Scientist: Our nanobody covers a patch of loops and helices on ethyl tert-butyl ether degradation protein EthD, from Nectriaceae.

The target sequence is: MPANTTILYPKLRDDAWFDLDYYVSKHMALVADKWAPFGLLNWQVLKFVADDGHEPEYSIGAFCTWESLEGAKEAISSPESKIIFQDIVNFSSIKPLHMMATIEGGASVGQ

The starting binder is: QVQLQESGGGLVQAGGSLRLSCAASGNIDAVKAMGWYRQAPGKEREFVAAILNEDRTKYADSVKGRFTISRDNAKNTVYLQMNSLKPEDTAVYYCASVLRDYWGQGTQVTVSS

What does that surface offer?

Colleague: Numbering each chain sequentially, without an antibody scheme, one stretch of the target carries Trp17 and Tyr22 near the acidic Asp14, Asp15 and Asp19. Another, from Ile88 to Lys95, mixes hydrophobic and polar groups. Every structure and outcome here comes from computation, not measurement.

Scientist: Is binding lost with Leu52Pro/Val98Pro?

Colleague: No, a gain is predicted, and this candidate becomes the working design. In the binder's CDR2, Pro52 keeps leucine's contacts with target Trp17 and Asn90. In CDR3, Pro98 gives up valine's packing against target Trp17 and Val89, but neighbouring Leu99 now reaches target Ile88 and Ser93. Proline may reshape the loop, though this pair doesn't separate the swaps.

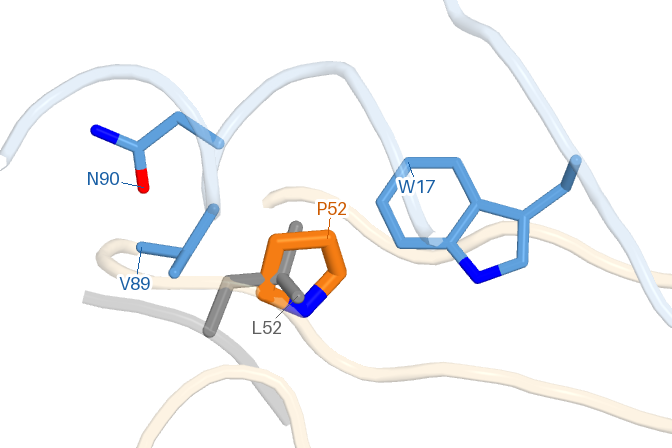
Leu52Pro beside target Trp17, Val89 and Asn90, with the old side chain gray, the new one orange and target residues blue. The close-ups each come from a single predicted structure, whose polar contacts are dashed; the text goes by what most predictions agree on, which may be fewer bonds.

Scientist: Is the binder worse after Ala50Gly/Pro52Ser than the working design?

Colleague: Yes, it is predicted to bind far worse. Both original residues rest against target Trp17, and Pro52 also meets target Asn90. The candidate cannot be placed reliably, so lost hydrophobic cover for the tryptophan is only a possible explanation.

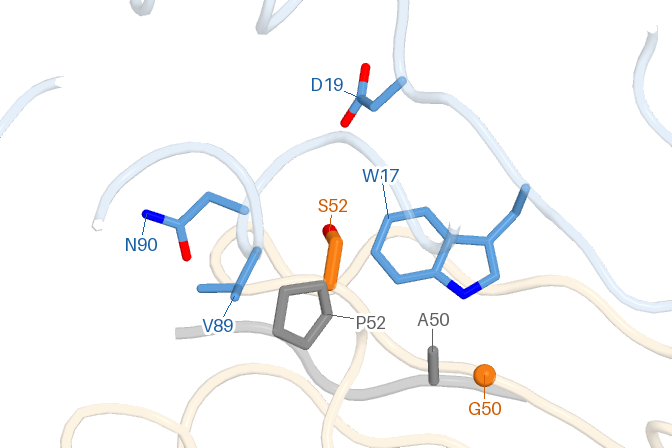
Ala50Gly/Pro52Ser with target Trp17, Asp19, Val89 and Asn90.

Scientist: Would Lys58Gly hurt the binder's grip?

Colleague: Yes, it would greatly weaken predicted binding. Binder Lys58 only grazes target Trp17, Phe18 and Asp19, and glycine still brushes Trp17, so the contacts hardly explain so large a drop. Glycine's flexibility may loosen CDR2.

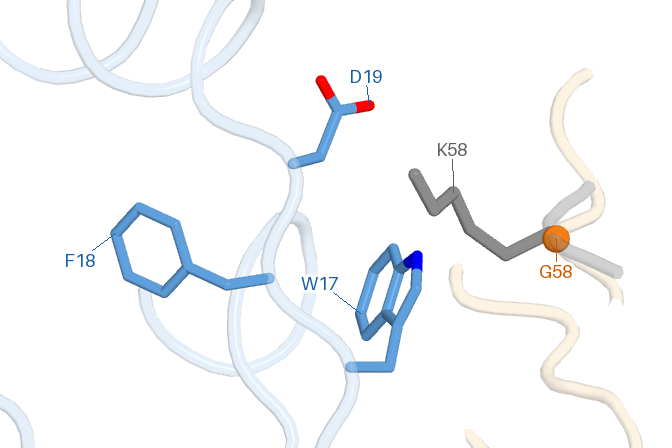
Lys58Gly near target Trp17, Phe18 and Asp19.

Scientist: Does Arg56His/Leu99Phe push affinity up or down?

Colleague: Down, in the prediction. His56 stays against target Tyr22 but replaces arginine's salt bridge to target Asp19 with a hydrogen bond. Phe99 keeps most of leucine's contacts while losing target Ser93. Salt bridges appear elsewhere without rescuing the candidate, and either swap could be responsible.

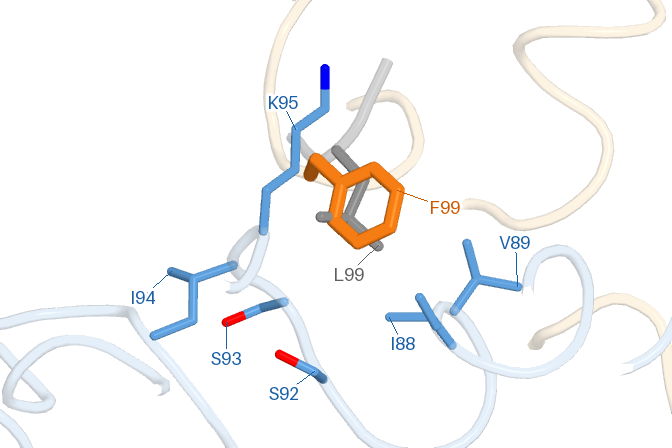
Leu99Phe among target Ile88, Val89 and Ser92 to Lys95.

Scientist: Is binding lost with Arg56Glu?

Colleague: Yes, modelled binding declines. Binder Arg56 pairs with target Asp19 and lies against Tyr22. Glutamate loses both interactions and puts a negative charge near the aspartate. Repulsion probably contributes, even though binder Glu54 picks up contacts with target Tyr22 and Asn90.

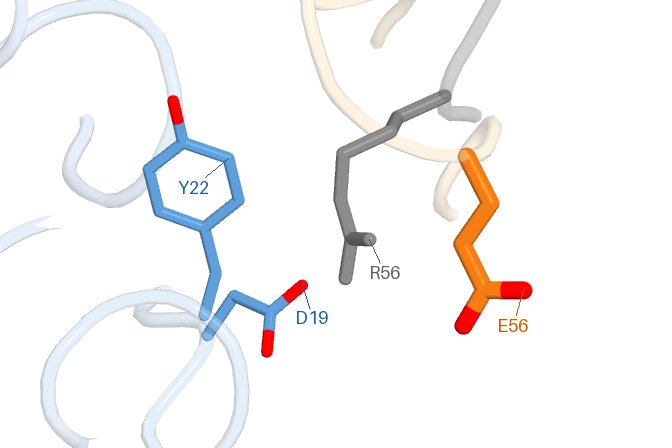
Arg56Glu beside target Asp19 and Tyr22.

Scientist: Does Leu99Ala/Arg100Ile make a worse binder than the working design?

Colleague: Yes, it is expected to bind worse. Binder Leu99 spans target Ile88, Val89, Ser93, Ile94 and Lys95, whereas alanine keeps only Ser93, adding a backbone hydrogen bond there. Ile100 meets target Val89 more fully than arginine does. Losing leucine's reach is a plausible cause, but it isn't isolated.

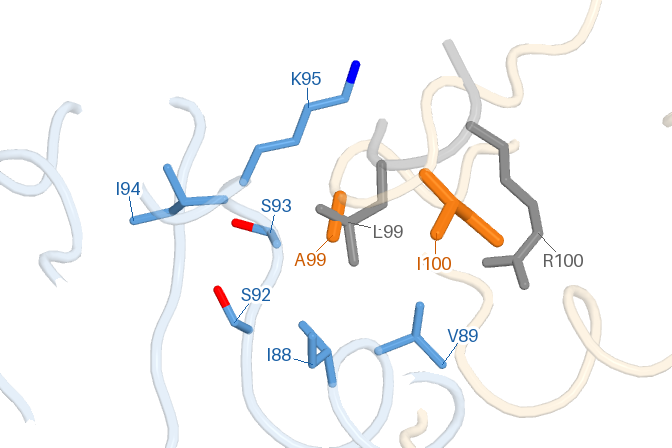
Leu99Ala/Arg100Ile with target Ile88, Val89 and Ser92 to Lys95.

Scientist: Would Leu99Phe alone hurt the grip?

Colleague: Yes, it would weaken computed binding. The ring retains target Ile88, Val89, Ile94 and Lys95 but again loses Ser93, and a new salt bridge from binder Lys58 to target Asp19 doesn't compensate. A flat ring seems to fit this surface less well than branched leucine.

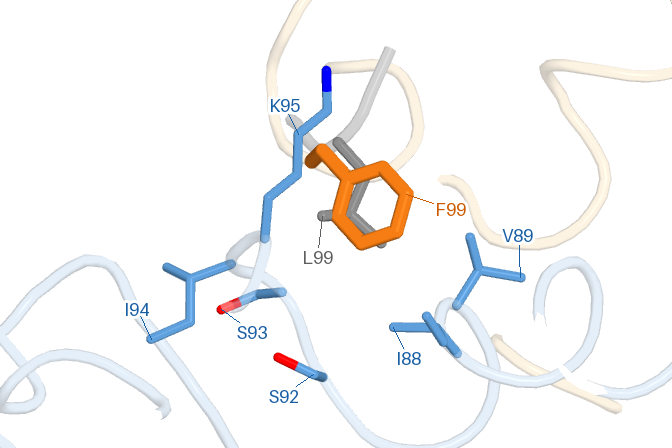
Leu99Phe beside target Ile88, Val89, Ser93, Ile94 and Lys95.

Scientist: Which way does Ala33Asn move affinity?

Colleague: Up, by prediction, and it joins the working design. In CDR1, alanine simply rests against target Val89. Asparagine keeps that contact and hydrogen bonds to the target backbone at Val89 and Ser92, while binder Leu99 gains a backbone bond with target Ser93. The amide probably satisfies polar groups that a methyl cannot.

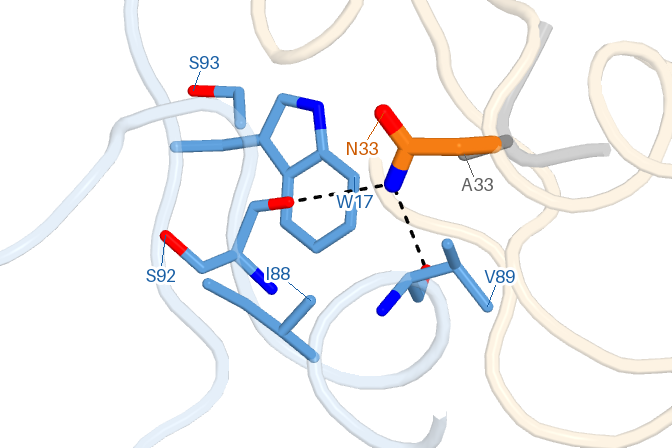
Ala33Asn near target Trp17, Val89, Ser92 and Ser93.

Scientist: Is binding lost with Leu99Met?

Colleague: Yes, a decline is predicted. Methionine keeps most of leucine's neighbours but loses target Val89 and the backbone bond with Ser93. Binder Lys32 also leaves Val89. Both side chains are hydrophobic, which suggests that shape matters here too.

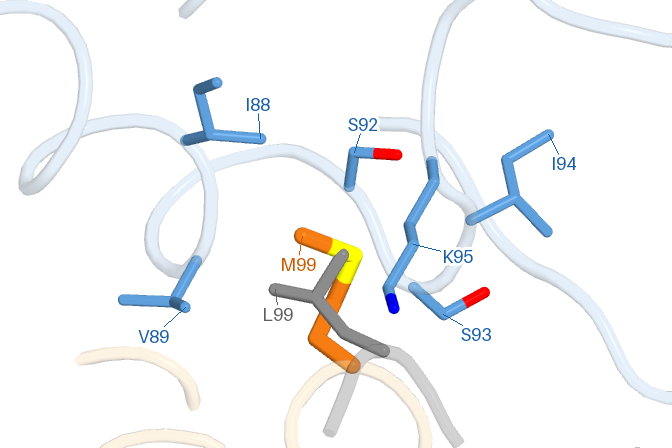
Leu99Met among target Ile88, Val89 and Ser92 to Lys95.

Scientist: Is the binder worse after Asn33Val/Ala50Asp/Pro52Tyr?

Colleague: Yes, far worse in the prediction, with no trustworthy arrangement to inspect. Valine lacks the amide that bonds to the target backbone, aspartate brings charge where alanine meets target Trp17, and tyrosine adds bulk where proline meets Trp17 and Asn90. Any of these could be costly.

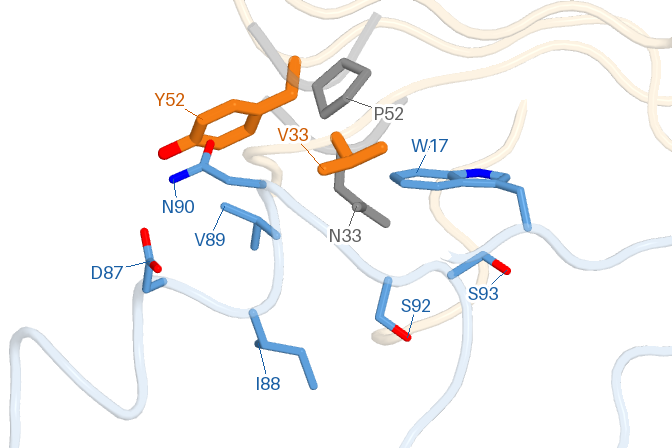
Asn33Val and Pro52Tyr laid onto the earlier design's pose, with target Trp17, Val89, Asn90 and Ser92.

Scientist: Would Ala50Thr/Asp55Gly/Lys58Ile hurt the grip?

Colleague: No, it would improve predicted binding, so all three enter the working design. Thr50 and Ile58 keep contact with target Trp17, and Ile58 also meets Asp19. Gly55 skims target Tyr22, whereas aspartate has no stable partner. Binder Glu54 now lies against target Tyr22 and Asn90, bonding to Asn90 through its backbone, and binder Asn33 exchanges its Ser92 bond for one to Asn90. Branched side chains may suit the tryptophan while glycine lets the loop settle, but no single swap can take the credit.

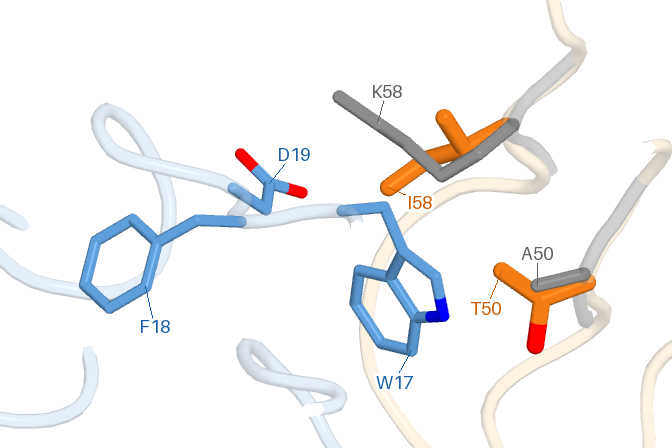
Ala50Thr and Lys58Ile beside target Trp17, Phe18 and Asp19.

Scientist: Does Arg100Asp send affinity up or down?

Colleague: Down, as modelled. Binder Arg100 only brushes target Val89, and aspartate makes no lasting contact. The bond from binder Asn33 to target Asn90 also disappears. Extra negative charge may be unwelcome near this acidic surface, though no direct repulsion appears.

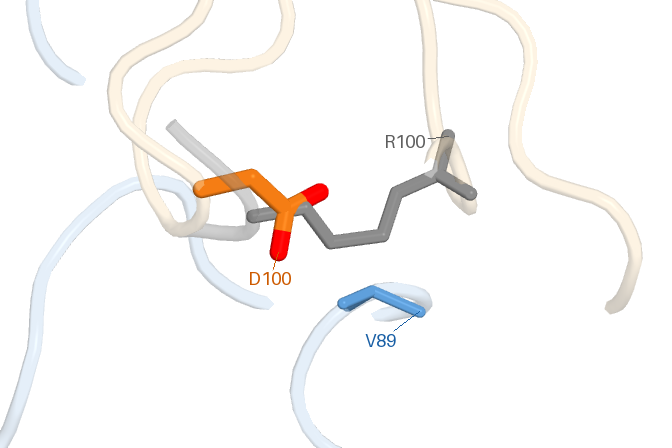
Arg100Asp with target Val89.

Scientist: Is binding lost with Glu54Met?

Colleague: No, it is predicted to be preserved, and the working design keeps Glu54. Methionine makes the same contacts with target Tyr22 and Asn90. The hydrogen bond to Asn90 uses the binder's backbone, which may explain why the charge is dispensable.

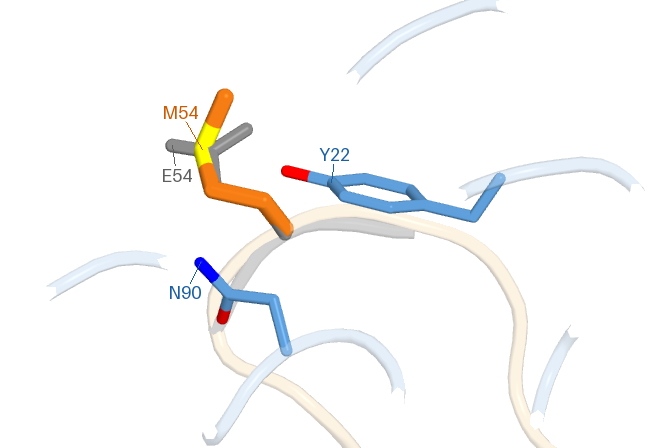
Glu54Met beside target Tyr22 and Asn90.

Scientist: Is Lys32Leu/Glu54Met a worse binder than the working design?

Colleague: No, computed binding is about the same, and neither swap is kept. Binder position 32 has no consistent partner with either side chain, and Met54 again preserves glutamate's contacts. Binder Asn33 loses its bond to target Asn90, while binder Val31 and Tyr37 gain contact with target Gln86 and Asp15, respectively.

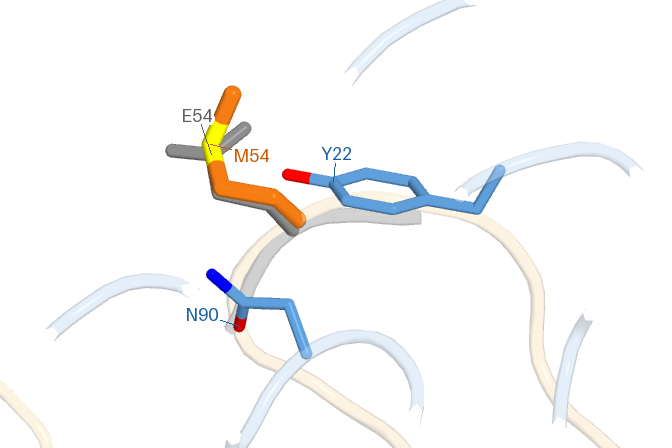
Glu54Met with target Tyr22 and Asn90.

Scientist: Would Pro98Val hurt the grip?

Colleague: Yes, predicted binding weakens sharply. Binder Pro98 scarcely reaches target Ser93, yet restoring the starting valine leaves no dependable placement. This isolates proline's value in the working design. Its ring restricts the backbone, so it probably helps by holding CDR3 in shape.

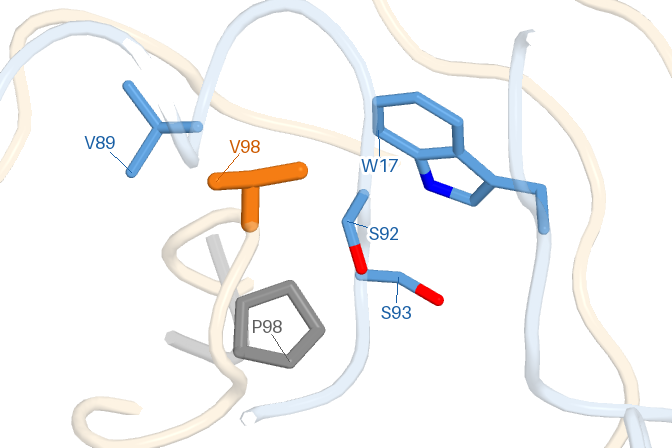
Pro98Val with target Trp17, Val89, Ser92 and Ser93.

Scientist: Where does Glu54Ile/Leu99Phe take affinity?

Colleague: Far down, according to the prediction. Ile54 keeps target Tyr22 but loses both the packing and the backbone bond with Asn90. Phe99 meets the same target residues as leucine. Phenylalanine alone is unfavorable in an earlier background, and isoleucine, branching close to the backbone, may add a penalty by disturbing CDR2.

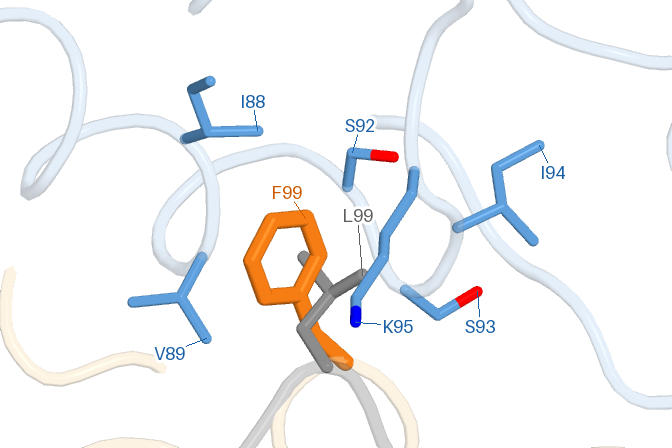
Leu99Phe near target Ile88, Val89 and Ser92 to Lys95.

Scientist: Is binding lost with Gly55Leu?

Colleague: Yes, it is expected to decline. Leucine loses glycine's light touch on target Tyr22 and finds no stable partner. Binder Glu54 and Asn33 both lose their bonds to target Asn90, although binder Arg56 gains one to its backbone. Glycine may permit a turn that positions Glu54.

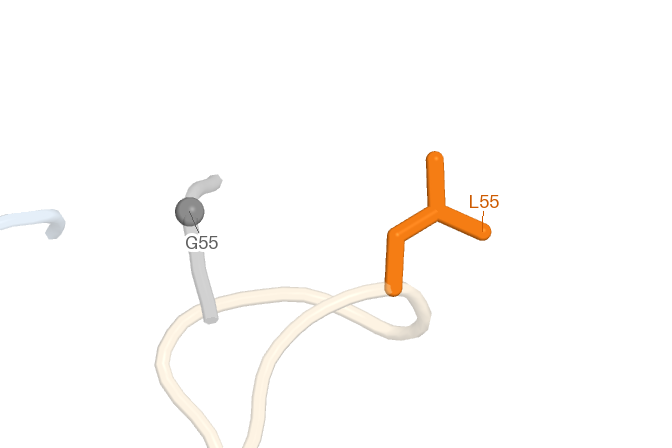
Gly55Leu with the old binder laid onto the new pose and no target residue close enough to draw.

Scientist: Is the binder worse after Asn33Pro/Ile58Leu/Leu99Phe?

Colleague: Yes, it is modelled to bind worse. Pro33 still touches target Val89 but loses asparagine's hydrogen bonds to Val89 and Asn90. Leu58 keeps target Trp17 and Asp19, and Phe99 retains leucine's contacts while adding a backbone bond with target Ser93. The missing amide and the aromatic ring are both suspects.

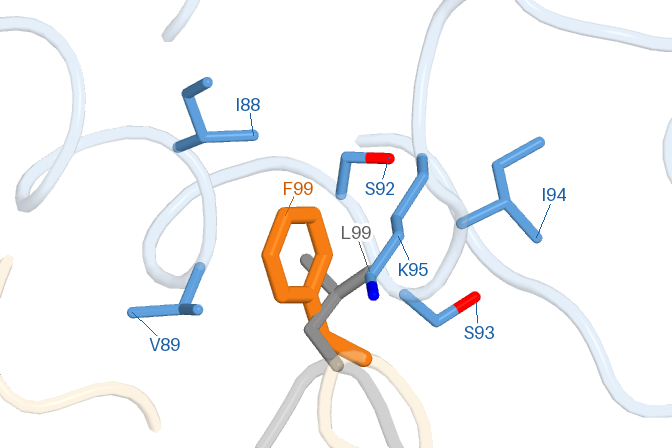
Leu99Phe with target Ile88, Val89 and Ser92 to Lys95.

Scientist: Would Asn33Ala/Thr50Ala/Glu54Gly hurt the grip?

Colleague: Yes, a large loss is predicted. Ala33 and Ala50 still touch target Val89 and Trp17, respectively, but asparagine's hydrogen bonds vanish, and Gly54 lets go of target Tyr22 and Asn90. Trimming these side chains probably removes several supports at once, in unknown proportions.

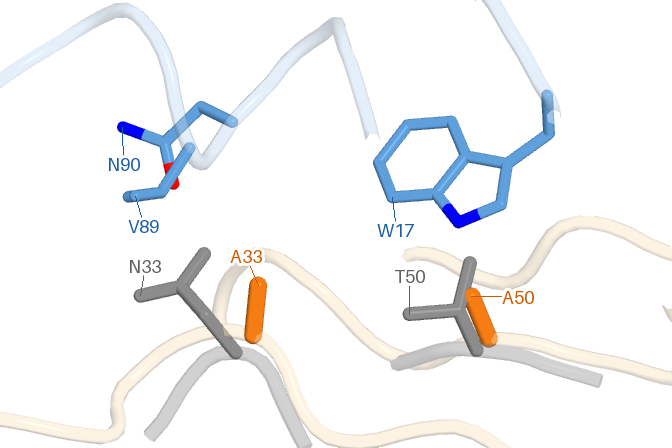
Asn33Ala and Thr50Ala near target Trp17, Val89 and Asn90.

Scientist: Which design is best overall?

Colleague: The working design carrying Ala33Asn/Ala50Thr/Leu52Pro/Asp55Gly/Lys58Ile/Val98Pro, which is predicted to bind far better than the start, with a confidently modelled interface.

Its sequence is: QVQLQESGGGLVQAGGSLRLSCAASGNIDAVKNMGWYRQAPGKEREFVATIPNEGRTIYADSVKGRFTISRDNAKNTVYLQMNSLKPEDTAVYYCASPLRDYWGQGTQVTVSS

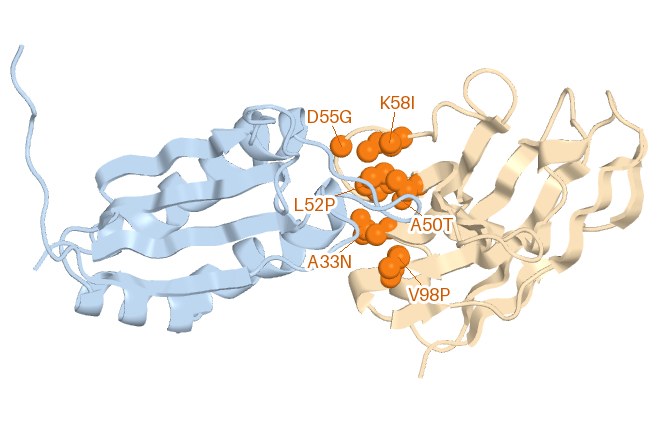
The whole final complex, with the target pale blue, the binder pale orange and side chains that differ from the start as orange spheres.

Scientist: What does this target want from a binder?

Colleague: The predictions favor leucine at binder position 99, fitted against target Ile88, Val89 and Ser93 to Lys95, and asparagine at 33, bonding to target Val89 and Asn90. Around target Trp17, they favor binder Thr50 and Ile58, though only as part of a combined change. The binder's framework completes that patch: Tyr37 and Phe47 meet Trp17, and Arg45 pairs with target Asp15. Binder Arg56 supplies a positive partner for target Asp19, while position 54 accepts glutamate or methionine against target Tyr22 and Asn90.

Loop shape appears to matter too, since binder Pro98 and Gly55 are favored despite making little contact. Pro52 stays against target Asn90, though its own contribution is never isolated. In the binder, the predictions argue against negative charge at 56 or 100, glycine at 58, leucine at 55, valine at 98, and phenylalanine or methionine at 99.